Biochemist: The target is a bacterial HTH merR-type domain-containing protein, possibly just one domain of it, and the binder is a nanobody, numbered sequentially along its chain.

Target: MRTYSISEAARLLGVDRRTLHRWIRNKLVPEPAVQVISGVRLRFWSEADLAKLRRHKAARYWGKGKRTKTKGQRDD

Starting design: QVQLQESGGGLVQAGGSLRLSCAASGRLSSDAIMGWFRQAPGKEREFVAAIELLDGKTYDADSVKGRFAISRDNAKNTVYLQMNSLKPEDTAVYYCAAGDDIVLMVILGKVDYWGQGTQVTVSS

How does it sit?

Structural biologist: All structures and binding outcomes here are computed, not measured. On the target's helices, binder D31 forms a salt bridge with R17, D101 forms one with R11, and E52 hydrogen-bonds to H21. The nanobody's CDR3 lays I102, V103, V106 and I107 over hydrophobic strand residues I37, V40, L42 and F44 of the target. This design is our initial reference.

Biochemist: What happens with S29->A and I33->R in CDR1?

Structural biologist: The mutant ranks far worse, with no reliable pose. Binder S29 only grazed target R18, and I33 grazed R17. Another arginine might be repelled there, but the swaps aren't separated.

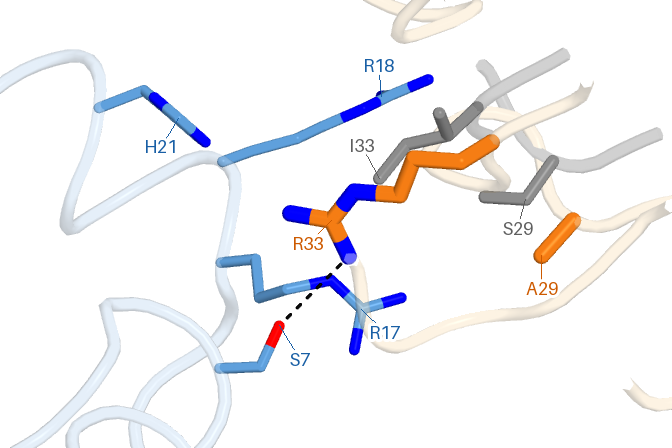
I33->R and S29->A near target R17, R18 and H21, with old side chains gray, new ones orange and target residues blue. Dashes in these pictures mark polar contacts in a single prediction; the text follows the consensus of the predictions, so the two can differ.

Biochemist: And L54->I in CDR2?

Structural biologist: It is a better predicted binder and becomes the reference. Leucine rested against target H21, while isoleucine reaches R18 too. Branching nearer the backbone may suit this helix surface.

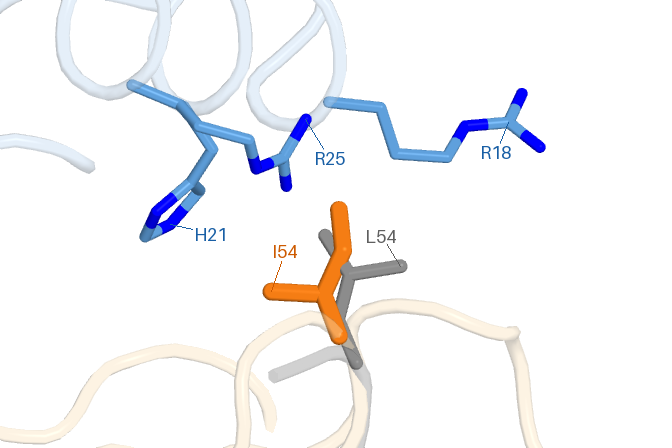
L54->I with target R18, H21 and R25.

Biochemist: What about K57->T in CDR2 with I102->V and I107->T in CDR3?

Structural biologist: Computed binding goes up, and all three carry forward. V102 settles against target L42, which isoleucine was only brushing, while T107 largely lets go of I37. T57 removes a positive charge beside target R43, plausibly easing repulsion, though no swap can be credited alone.

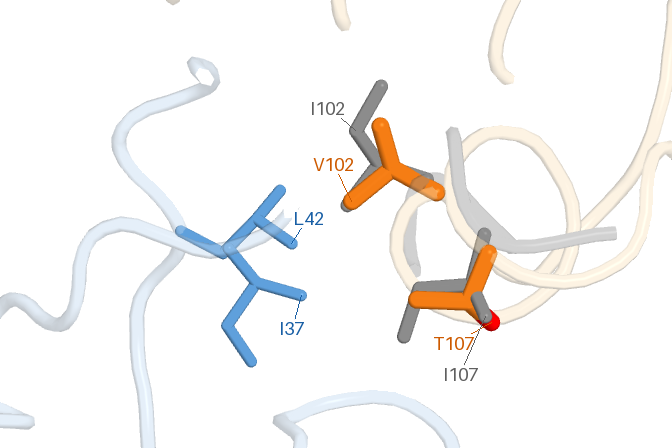
I102->V and I107->T with target I37 and L42.

Biochemist: How does D101->N in CDR3 fare?

Structural biologist: It is expected to reduce affinity sharply, and the pose becomes uncertain. Aspartate lay against target S7 and paired with R11. Asparagine has nearly the same shape without the charge, suggesting that the salt bridge matters.

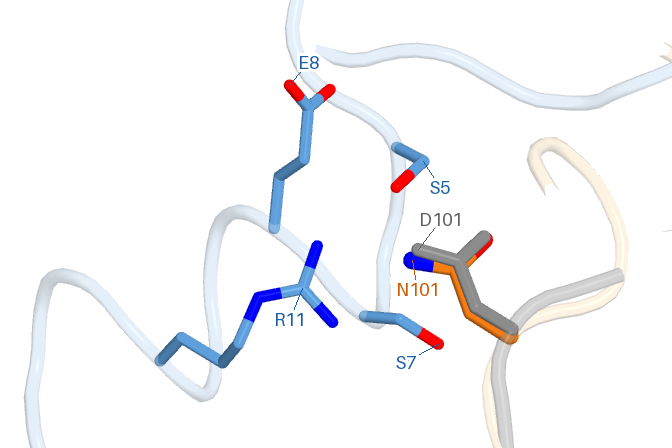
D101->N laid onto the reference pose, with target S7 and R11.

Biochemist: Take S30->D, D100->E and V106->K together.

Structural biologist: The modelled interaction gets much weaker, with no dependable placement. Binder S30 hydrogen-bonded to target R18, D100 made backbone hydrogen bonds to S7 and R17, and V106 covered V40 and L42. Lysine seems ill-suited to that greasy patch, but any of the swaps could contribute.

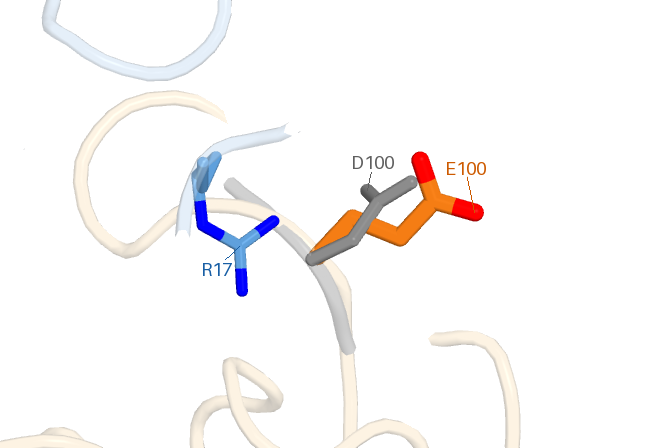
D100->E laid onto the reference pose, with target R17.

Biochemist: And S30->Q with V102->K?

Structural biologist: This is a far poorer predicted binder, without a convincing pose. Glutamine may not reproduce serine's hydrogen bond to target R18, and lysine brings a charge to where valine met the nonpolar L42.

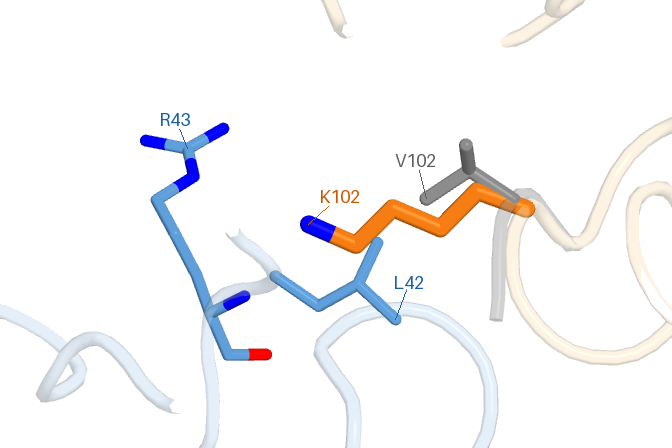
V102->K laid onto the reference pose, with target L42 and R43.

Biochemist: What do D31->G, D55->T and V106->P do?

Structural biologist: Computed binding drops steeply, and no trustworthy pose emerges. Glycine gives up the salt bridge to target R17, and proline may distort the loop over V40 and L42. Binder D55 only skimmed H21 and R43. Their shares of the loss are unknown.

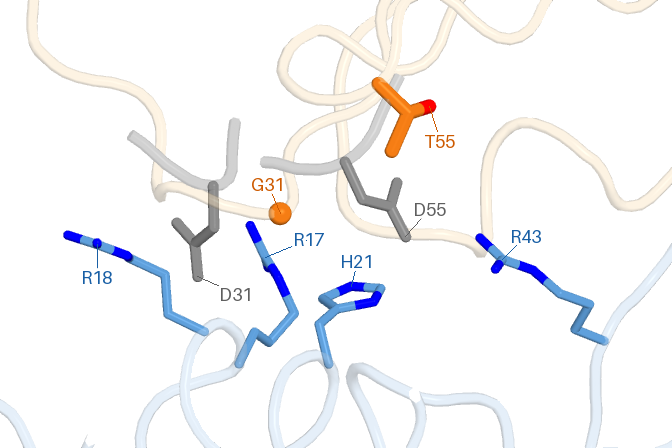
D31->G and D55->T with target R17, R18, H21 and R43.

Biochemist: How about D101->Q and T107->Y?

Structural biologist: The pair ranks much worse and leaves the pose unresolved. Glutamine, like asparagine, cannot form the salt bridge to target R11. Tyrosine also adds bulk where threonine scarcely met I37.

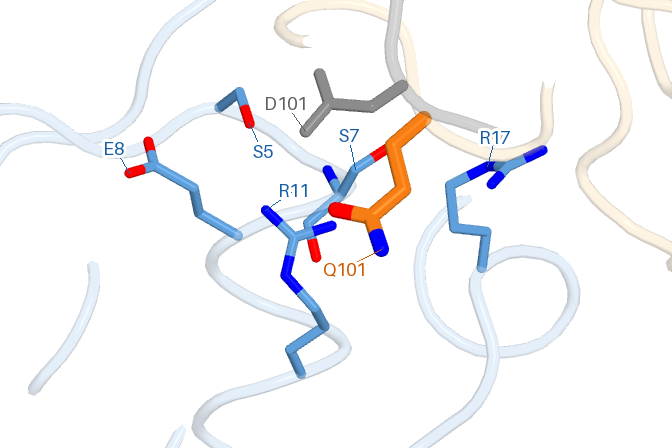
D101->Q laid onto the reference pose, with target S7 and R11.

Biochemist: And D55->E with V102->Y?

Structural biologist: They are expected to reduce affinity greatly, with no clear docking position. Glutamate lengthens a side chain that hardly met the target, and tyrosine may be too large for valine's place against target L42.

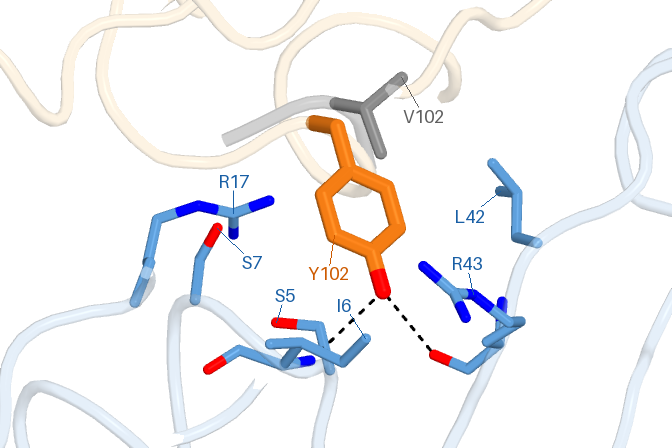
V102->Y with target L42 and R43.

Biochemist: What comes of I33->T and I54->V?

Structural biologist: The modelled interaction gets weaker. V54 still touches target H21, but T33 loses isoleucine's light contact with R17, and binder D100 loses its backbone hydrogen bond to S7. Trimming both side chains may loosen the fit.

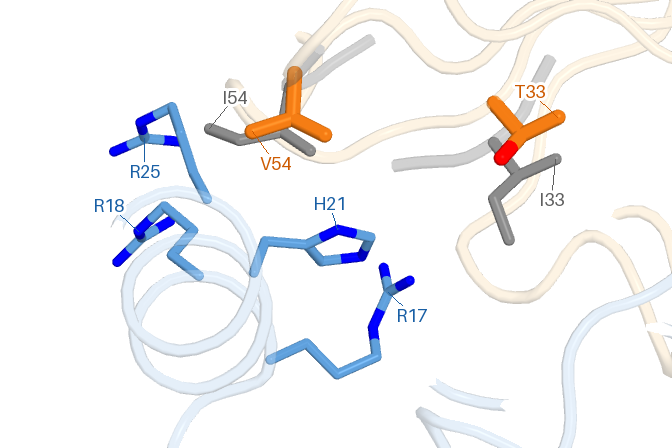
I54->V and I33->T with target R17, R18 and H21.

Biochemist: What about D55->S in CDR2 and G109->A in CDR3?

Structural biologist: This mutant ranks better and becomes the reference. S55 rests against target R18, whereas aspartate only skimmed H21 and R43. Binder T57 now hydrogen-bonds to H21, and E52 leaves its salt bridge with R43 and lies against R17, while D31 loses its salt bridge to R17. A small residue at 55 may permit this rearrangement. Position 109 makes no lasting target contact either way, though an indirect effect is possible.

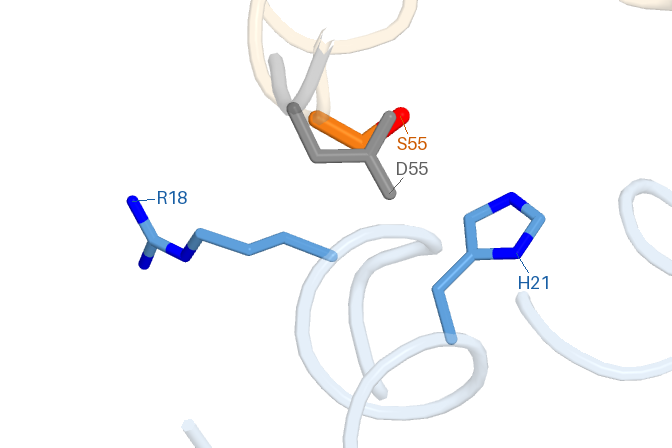
D55->S with target R18 and H21, the old binder laid onto the new pose.

Biochemist: And S55->W with V102->I?

Structural biologist: Computed binding goes down a long way. Both residues keep their target partners, R18 and L42, but binder I33 and E52 lose their hold on R17, including E52's salt bridge, even as D31 regains contact. Earlier designs accommodated I102, so I suspect tryptophan's bulk, without proof.

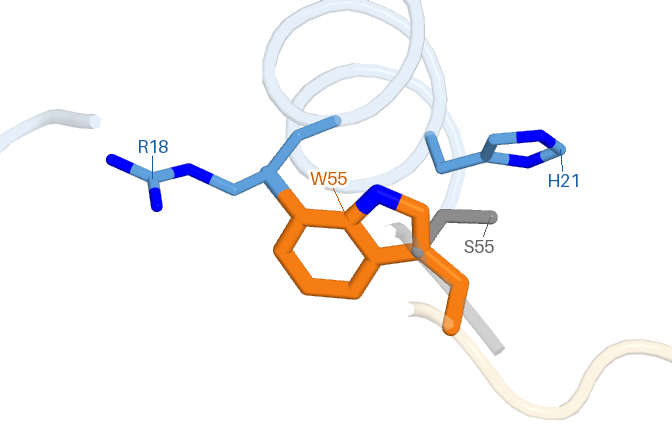
S55->W with target R18 and H21.

Biochemist: Consider I33->R, D101->E and V103->S.

Structural biologist: The result is a much poorer predicted binder with no settled pose. Arginine puts a like charge by target R17, and serine removes nonpolar bulk from S5, L42 and F44. Glutamate keeps its charge but may be too long to bond with both S5 and R11, as aspartate does. These possibilities can't be separated.

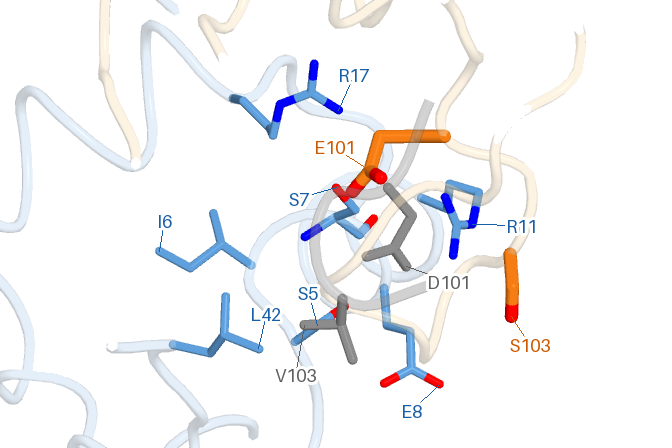
D101->E and V103->S laid onto the reference pose, with target S5, R11 and L42.

Biochemist: How do D101->H and V103->I compare?

Structural biologist: They rank far below the reference, and the placement is unreliable. Histidine removes the negative charge facing target R11. That may be enough to explain it, so isoleucine's fit against L42 and F44 remains an open question.

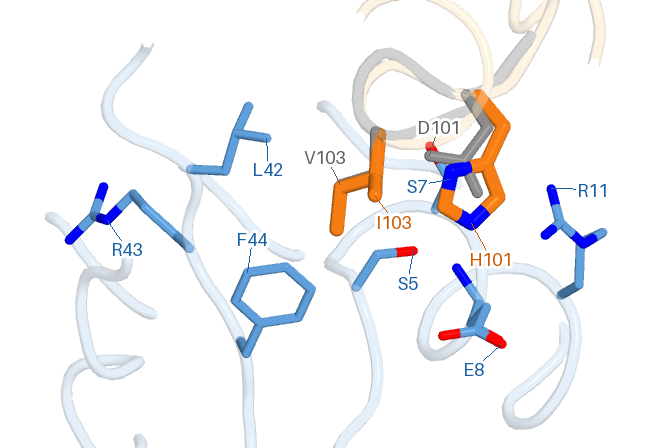
D101->H and V103->I laid onto the reference pose, with target R11, L42 and F44.

Biochemist: And S55->N?

Structural biologist: It is expected to reduce affinity. Serine sat against target R18, but asparagine hydrogen-bonds to H21 instead, and binder T57 loses its own bond to that histidine. The new bond apparently just displaces an existing one.

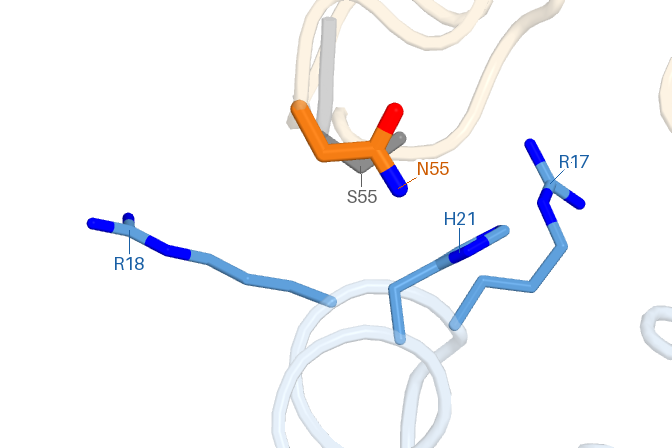
S55->N with target R17, R18 and H21.

Biochemist: What happens with V102->D and V106->N?

Structural biologist: The modelled interaction becomes far weaker, with no credible pose. Both valines lay on target L42, and V106 also on V40. Burying polar groups there probably costs their bonds to water with little in return.

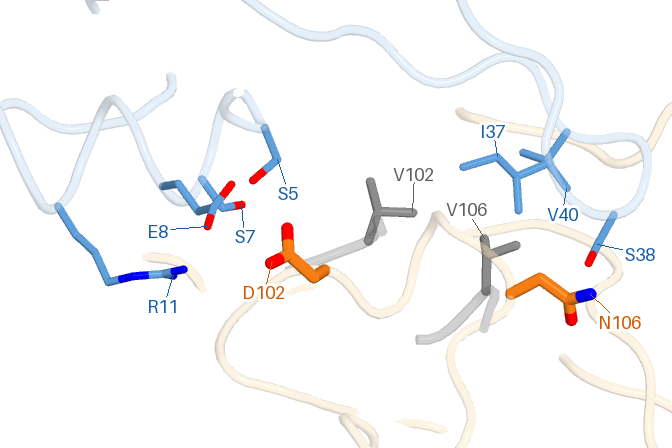
V106->N and V102->D laid onto the reference pose, with target I37 and V40.

Biochemist: And I33->S?

Structural biologist: Computed binding falls sharply, and the pose is no longer assured. In this reference, isoleucine lies against target R17. Arginine's stem offers a nonpolar surface, which serine is probably too small and polar to cover.

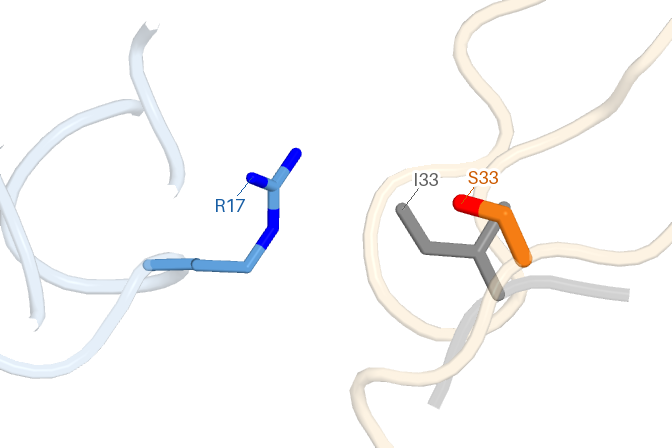
I33->S with target R17.

Biochemist: Which design comes out best overall?

Structural biologist: The one carrying L54->I, D55->S, K57->T, I102->V, I107->T and G109->A. It ranks far better than the start, with a confidently predicted interface.

Final design: QVQLQESGGGLVQAGGSLRLSCAASGRLSSDAIMGWFRQAPGKEREFVAAIELISGTTYDADSVKGRFAISRDNAKNTVYLQMNSLKPEDTAVYYCAAGDDVVLMVTLAKVDYWGQGTQVTVSS

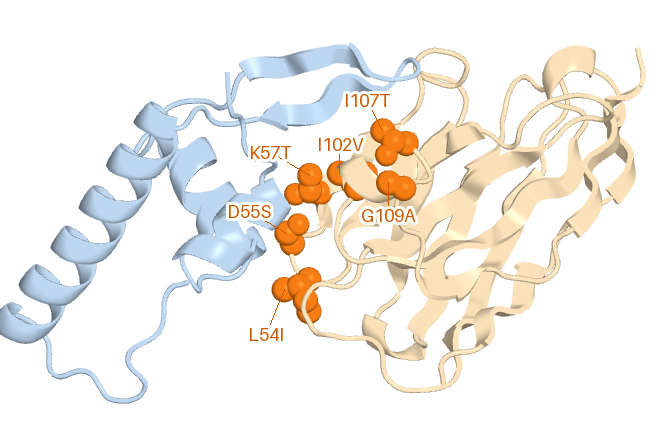
The final complex, with the target pale blue, the binder pale orange and side chains changed from the start as orange spheres.

Biochemist: So what does this target want from a binder?

Structural biologist: On the helices, the predictions favor well-placed acids with snug nonpolar contact. Binder D101 pairs with target R11, while E52 pairs with R17 and I33 lies against it. Single swaps point most clearly to keeping D101 and I33. Binder D31 and D100 add backbone hydrogen bonds. Around target R18 and H21, the favored set is a branched I54, a small S55 and a hydrogen-bonding T57.

On the strands, the predictions favor compact hydrophobic side chains, with valines at binder 102, 103 and 106 covering target V40, L42 and F44. Framework F47 and D62 support them at target V40 and G39. They disfavor neutralizing 101, putting a small polar residue at 33 and enlarging 55. Arginine at 33 and polar, charged or bulky replacements for those valines also look best avoided, though that evidence comes only from combined swaps.